# Nanobody substitutions at a helical site on an Asp23/Gls24 family protein

The target was an Asp23/Gls24 family protein from Micromonospora, possibly a single domain of it. Its site was a mostly helical surface, with a hydrophobic patch bordered by polar and charged residues.

Target sequence: MTTRPSTGTNPGTGLATGTTGSERRPGDAADVARIAVQAASLVPGVSVVRPAAVRLDDRSVGLDLHLITWYGHSVPTIAETVRAVVADRVTAQTGLTVAVVTVTVDDLLVPGVDGPGAGTAAPEDG

Starting nanobody: QVQLQESGGGLVQAGGSLRLSCTYSGQTFSIFAMGWFRQAPGKERETVATIFVRPNIPQYADAVKGRFTISRDNAKDTVYLEMNSLKPEDTAVYYCASISYDSNSDEFDNWGQGTQVTVSS

Modelled complex:
Amino acid sequence: MTTRPSTGTNPGTGLATGTTGSERRPGDAADVARIAVQAASLVPGVSVVRPAAVRLDDRSVGLDLHLITWYGHSVPTIAETVRAVVADRVTAQTGLTVAVVTVTVDDLLVPGVDGPGAGTAAPEDG
Amino acid sequence: QVQLQESGGGLVQAGGSLRLSCTYSGQTFSIFAMGWFRQAPGKERETVATIFVRPNIPQYADAVKGRFTISRDNAKDTVYLEMNSLKPEDTAVYYCASISYDSNSDEFDNWGQGTQVTVSS
């Protein structure tokens, strides 16, 4: 399952060995997690995406994502966007059916107070 | 490869409007997301708006919500940024950017040349 010969010619079968359907590396849990985190990271308002928990089942996948978001964004809207965007990208890159994406927002950061340089940035006062 | 070309920048009075265009070409089927970004002198580049192409979901930075609209015209291979109620603080170079489904990046990695928007008082 983790081995992937290309489709194409390959010694070891009676066919020209080009039919070993590639063990598809993009379908393993680590690749699914990476793809999901990359997709979620692109959603505006998301500050941090924690490592994804992935459950693979035959040709389907369940995902649990934990986010930290910037204050001032709608948490329900971010969560809905992340669910849709992650499902789209995982399916497109792996061919797996995404059965569920669960999104939890663990915390909110205030711009200029939290995050990089927070200790040196002036607090928002106005 | 996807090529991006911005247009529509210029000088405008505060309270005025502009529409930026980003025409894209090449392997446009592979585009996962497109966005508009801006960089003012002495500041870091920041997200203005993004659109996730297949789900058709726009997102906006707080500073532009209610004033700017990102949209896509599939027939013209163009993404627009309609900018209304412009303020001097919107002055920046505006960049169009994209990211493909098969990119290994967690950031937009394909950029246009940029177009200057200047909002005068």

All structures and binding outcomes here were predicted by a computer model, not measured. Numbering is sequential along each chain and follows no antibody scheme.

The starting nanobody covered target Leu42 and Val85 and engaged the neighbouring Asp88 and Arg89. Each candidate was made from, and compared with, the best design so far, called the parent. Substituted residues always belong to the binder, and the residues they touched belong to the target.

## The hydrophobic patch and its charged border

Candidate 1 combined Phe32→Ile in CDR1 with Arg54→Tyr in CDR2. Phe32 had rested against Ala39, Leu42, Val85 and Arg89, while Arg54 had formed a salt bridge with Asp88. The candidate ranked far worse and could not be placed reliably on the target. Losing the ring, the charge pair or both may have been responsible.

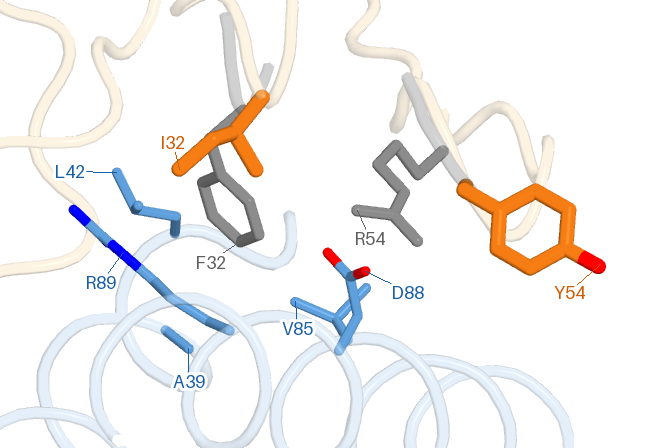
Phe32→Ile and Arg54→Tyr overlaid on the parent's pose, with old side chains gray, new ones orange, and target Ala39, Leu42, Val85, Asp88 and Arg89 blue. Here and below, any dashes link polar atoms that lie close in one sampled model; the text goes by what most predictions agree on, which may be fewer bonds.

Candidate 2 carried Gln59→Asn in CDR2 and Tyr101→Gly in CDR3. Gln59 had touched Pro44 and hydrogen-bonded to Thr81. Tyr101 had lain across Asp88, Arg89 and Ala92, with hydrogen bonds to Asp88 and, through its backbone, Gln93. This pair also ranked far worse, leaving the binding geometry uncertain. Glycine removed a broad packing surface and probably loosened the loop, while asparagine may have fallen short of target Thr81.

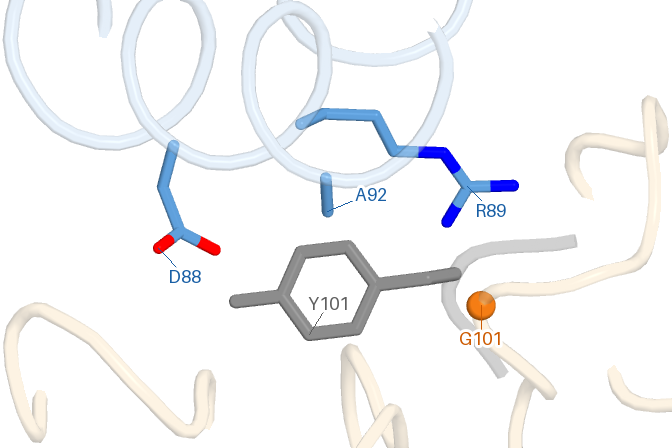
Tyr101→Gly beside target Asp88, Arg89 and Ala92.

In candidate 3, Phe32→Leu altered the contact with the hydrophobic patch, and Thr50→Lys replaced a CDR2 residue lying against Pro44. The result ranked much worse, with no dependable model of the complex. Leucine may have filled the patch less well than a flat ring, or the long, charged lysine may have fitted poorly beside the target's proline.

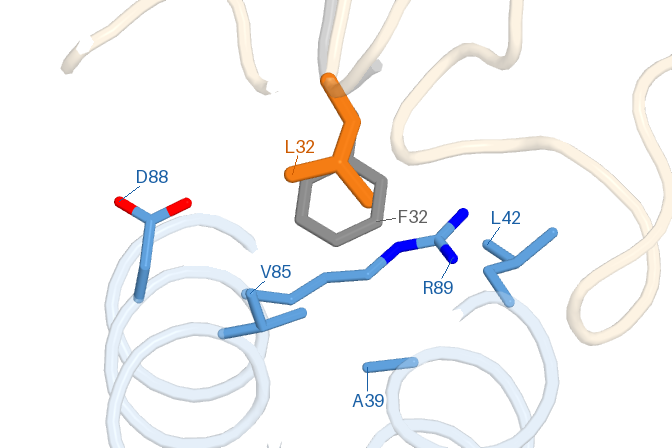
Phe32→Leu overlaid on the parent's pose, near target Ala39, Leu42, Val85 and Arg89.

Candidate 4 paired Phe32→Tyr, over the same patch, with Ser103→Lys in CDR3, where the backbone had hydrogen-bonded to Arg89. It ranked far worse, and its contacts could not be assigned. A buried hydroxyl or a positive charge near target Arg89 could each have been costly. Because Phe32 had always changed alongside another residue, its importance remained an inference.

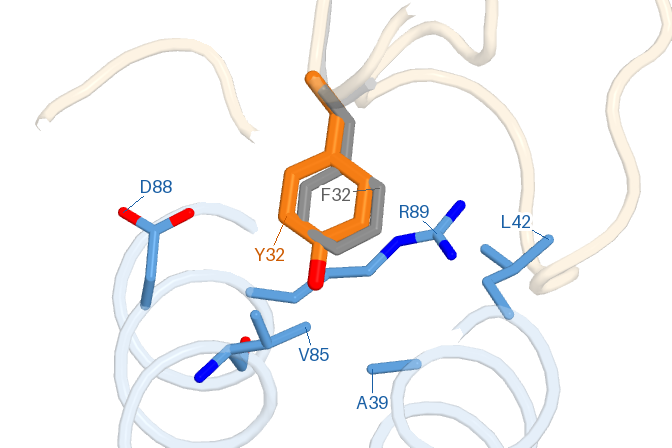
Phe32→Tyr overlaid on the parent's pose, near target Ala39, Leu42, Val85 and Arg89.

## CDR3 and CDR2 around target Leu42 and Asp88

Candidate 5 introduced Ile99→Val and Phe108→Tyr at two CDR3 positions that both touched Leu42. It ranked better and became the parent. Both new residues still met Leu42, although backbone hydrogen bonds from binder Tyr101 to target Gln93 and from binder Asn104 to target Gln38 disappeared. The fit around the leucine may have eased, but the contacts did not explain the gain.

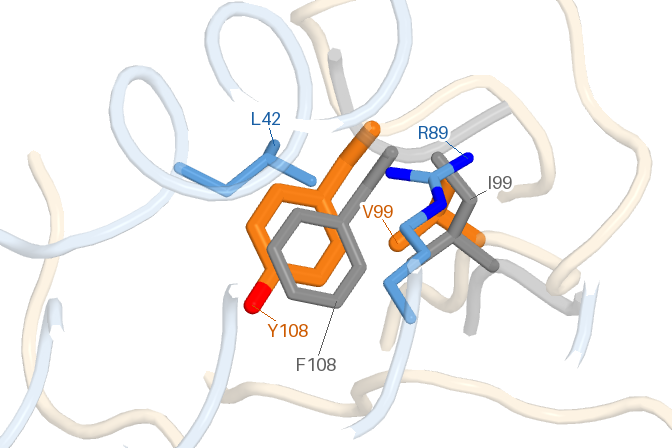
Ile99→Val and Phe108→Tyr with target Leu42 and Arg89.

Val99→Thr and Tyr101→Trp followed in candidate 6. The valine had touched Leu42, and the tyrosine had covered Asp88, Arg89 and Ala92. The design ranked far worse, and no trustworthy pose emerged. Threonine brought a polar group to a hydrophobic contact, while tryptophan added bulk and lacked the hydroxyl suited to target Asp88. Either could have disrupted the interface.

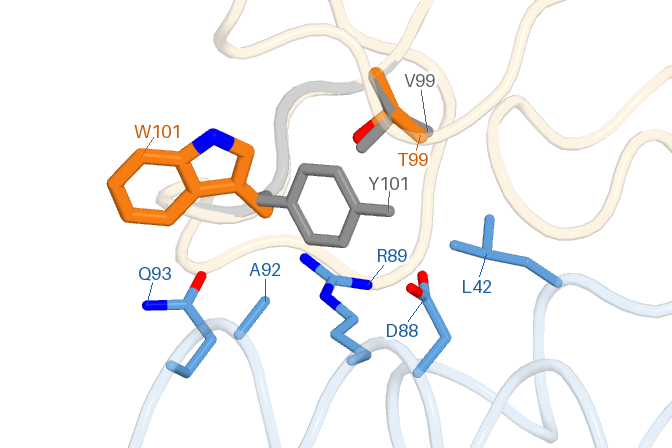
Val99→Thr and Tyr101→Trp overlaid on the parent's pose, near target Leu42, Asp88, Arg89 and Ala92.

Candidate 7 made a single substitution, Pro55→Val, at a CDR2 residue resting on Asp88. It ranked better and was carried forward. Valine kept that contact, and the backbone of binder Tyr101 regained its hydrogen bond to target Gln93. Releasing proline's backbone constraint may have let the nanobody settle more comfortably against the helix.

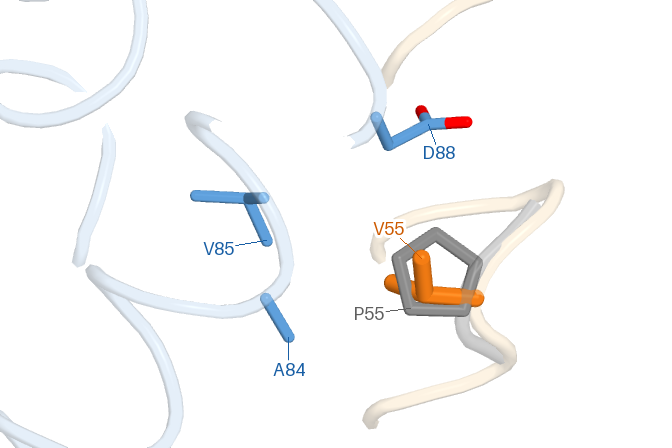
Pro55→Val with the parent overlaid on the new pose, beside target Ala84, Val85 and Asp88.

Candidate 8 contained Val99→Asp at the Leu42 contact and Tyr101→Gln where the ring had spanned Asp88, Arg89 and Ala92. It ranked much worse than the parent and had no well-defined placement. Burying a carboxylate against leucine is generally unfavorable, and glutamine probably could not replace the ring's packing, though the two effects were not separated.

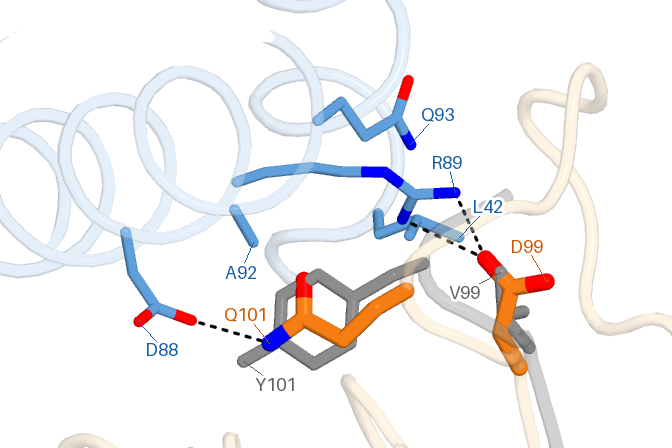
Val99→Asp and Tyr101→Gln with target Leu42, Asp88, Arg89, Ala92 and Gln93.

## The target helix around Gln38 and Leu42

Candidate 9 joined Pro58→Thr in CDR2 to Asp106→Arg in CDR3. Pro58 had made no lasting target contact, and Asp106 had touched only Gln38. The combination ranked better, and both substitutions passed into the parent. Arg106 lay along Val37, Gln38 and Ser41 and hydrogen-bonded to Ser41 and the backbone of Val49, whereas Thr58 stayed uninvolved. The arginine's longer reach was a plausible explanation, but an effect of Thr58 on loop shape could not be excluded.

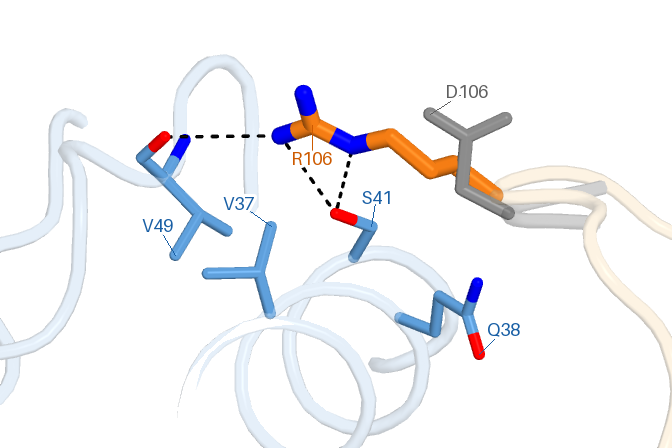
Asp106→Arg with target Val37, Gln38, Ser41 and Val49.

In candidate 10, Ser105→Asn changed a residue that had only grazed Gln38, and Arg106→Phe replaced the arginine bonded to Ser41 and Val49. This design ranked worse. Asn105 remained marginal, while Phe106 covered Val37, Gln38 and Ser41 without the hydrogen bonds. A rigid ring may have suited this partly polar edge less well than a flexible chain, although Asn105 could also have contributed.

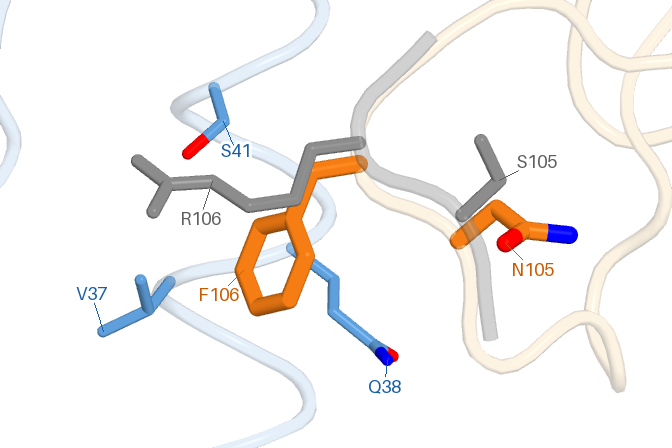
Ser105→Asn and Arg106→Phe with the parent overlaid on the new pose, beside target Val37, Gln38 and Ser41.

Candidate 11, Tyr108→Phe, restored the original residue at a Leu42 contact. Its rank was essentially unchanged, so the parent kept Tyr108. Phenylalanine still met Leu42, and binder Phe52 picked up a contact with target Pro44. The hydroxyl thus appeared dispensable, which pointed tentatively to Val99 as the useful change in candidate 5.

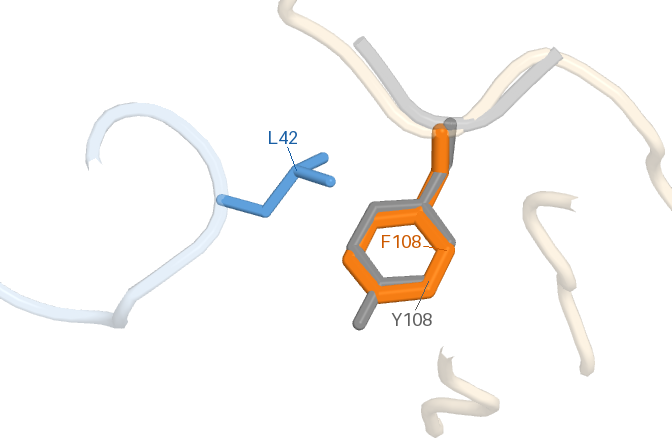
Tyr108→Phe with the parent overlaid on the new pose, beside target Leu42.

## The CDR2 face and the CDR3 rim

Candidate 12 combined Phe52→Asp with Arg54→Trp. Phe52 had nestled among Leu42, Val43, Thr81 and Val85, and Arg54 had paired with Asp88. The candidate ranked far worse, with no reliable bound arrangement. Placing a charge in a largely hydrophobic hollow was a likely cause, though tryptophan's bulk may also have interfered.

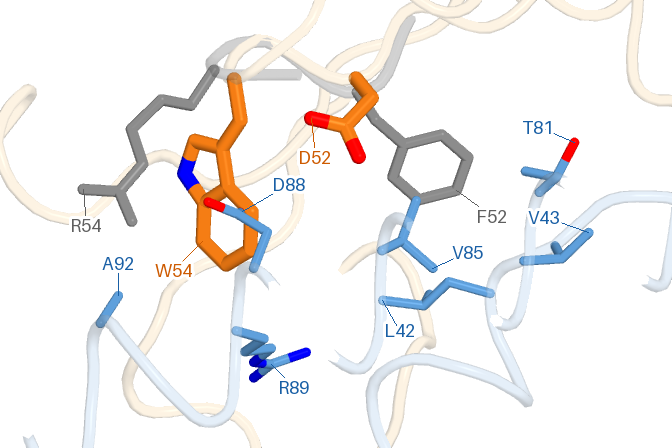
Phe52→Asp and Arg54→Trp overlaid on the parent's pose, near target Leu42, Val43, Thr81, Val85 and Asp88.

Ser100→Glu, in candidate 13, changed a CDR3 residue whose backbone had hydrogen-bonded to Arg89. It ranked about level with the parent and was not retained. The bond persisted, as might be expected of an interaction that did not use the binder's side chain.

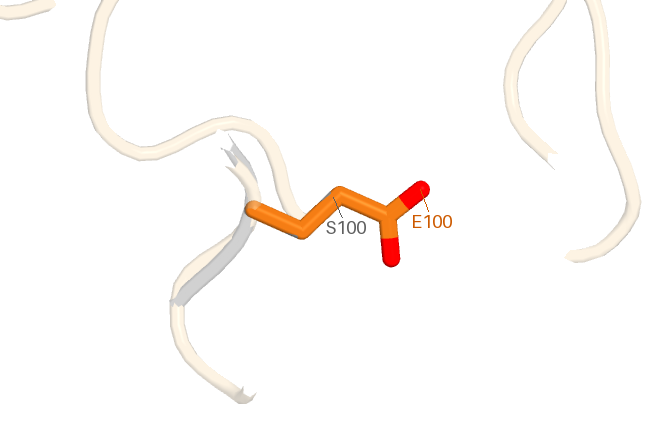
Ser100→Glu, with no target residue near enough to be drawn.

Candidate 14 carried Ile57→Leu and Asn104→Met. Ile57 had brushed Thr81 and Ala84, and Asn104 had scarcely reached Gln38. The ranking hardly moved, and the parent stood. Leu57 settled against Thr81, while Met104 touched Arg34 and formed a backbone hydrogen bond to Gln38. These added peripheral contacts apparently brought little net benefit.

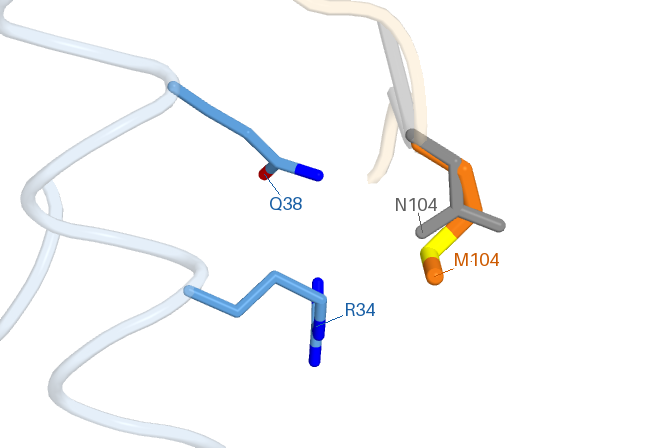
Asn104→Met with target Arg34 and Gln38.

Candidate 15 introduced Arg54→Lys at the Asp88 salt bridge and Arg106→Leu at the hydrogen bonds to Ser41 and Val49. It ranked about the same, and neither substitution was kept. Lys54 touched Asp88 without a salt bridge, Leu106 covered Val37, Gln38 and Ser41 without hydrogen bonds, and binder Ile57 gained contact with target Thr81. The lost polar interactions therefore seemed inessential. At position 106, aliphatic packing may have mattered more, since missing hydrogen bonds alone could not readily explain candidate 10.

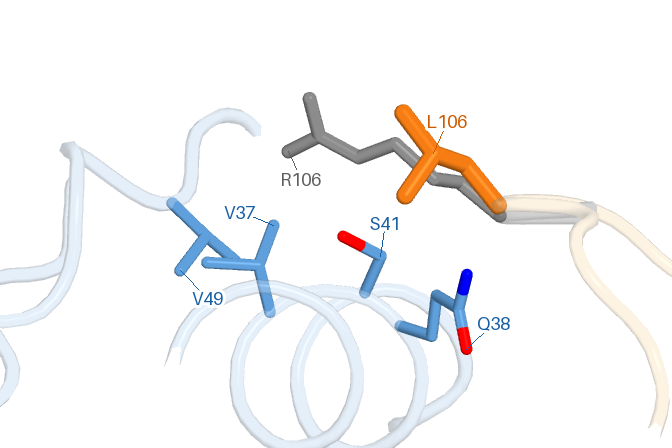
Arg106→Leu with target Val37, Gln38, Ser41 and Val49.

Candidate 16 paired Arg54→Lys, again opposite Asp88, with Tyr101→Leu, replacing the ring over Asp88, Arg89 and Ala92. It ranked worse, and the nanobody shifted on the target. Lys54 kept the salt bridge this time. Leu101 made backbone hydrogen bonds to Arg89 and Gln93, but packed against Ala92 alone and lost the hydrogen bond to Asp88. Because lysine had been tolerated in candidate 15, losing the tyrosine was the likelier cause.

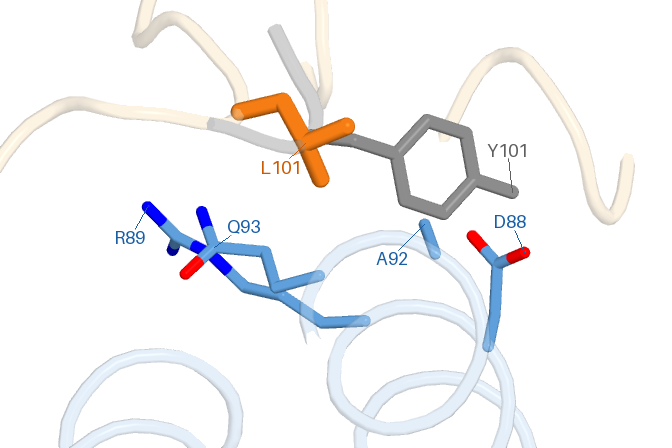
Tyr101→Leu with target Asp88, Arg89, Ala92 and Gln93.

## The whole interface

The best design was candidate 9, which carried Pro55→Val, Pro58→Thr, Ile99→Val, Asp106→Arg and Phe108→Tyr. It ranked far better than the starting nanobody in predicted binding, and its interface was modelled with confidence.

Final sequence: QVQLQESGGGLVQAGGSLRLSCTYSGQTFSIFAMGWFRQAPGKERETVATIFVRVNITQYADAVKGRFTISRDNAKDTVYLEMNSLKPEDTAVYYCASVSYDSNSREYDNWGQGTQVTVSS

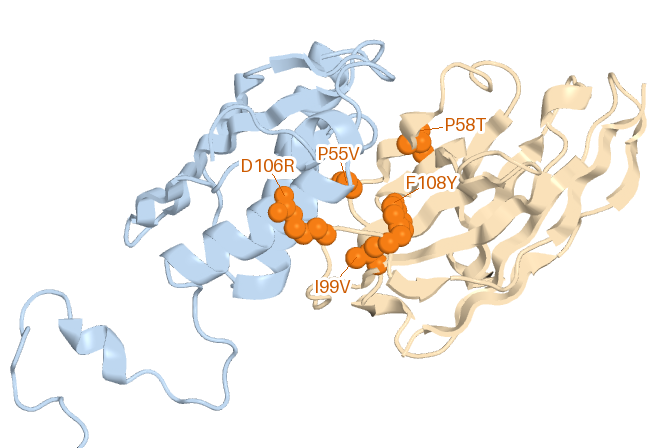
The final complex, with the target pale blue, the binder pale orange and side chains that differ from the start shown as orange spheres.

The predictions favored a hydrophobic cover for target Leu42 and Val85: phenylalanines at binder positions 32 and 52, a compact nonpolar residue at 99, and phenylalanine or tyrosine at 108. Around target Asp88 and Arg89, they favored binder Tyr101, Val55 and arginine or lysine at 54, with the CDR3 backbone hydrogen-bonding to Arg89. Arginine or leucine at binder position 106 suited the target's Val37–Ser41 edge, while binder Thr50 and Gln59 maintained the contacts around target Pro44 and Thr81.

The predictions disfavored designs that put polar or charged groups against the hydrophobic patch or replaced binder Phe32, Phe52 or Tyr101, although all of that evidence came from paired substitutions.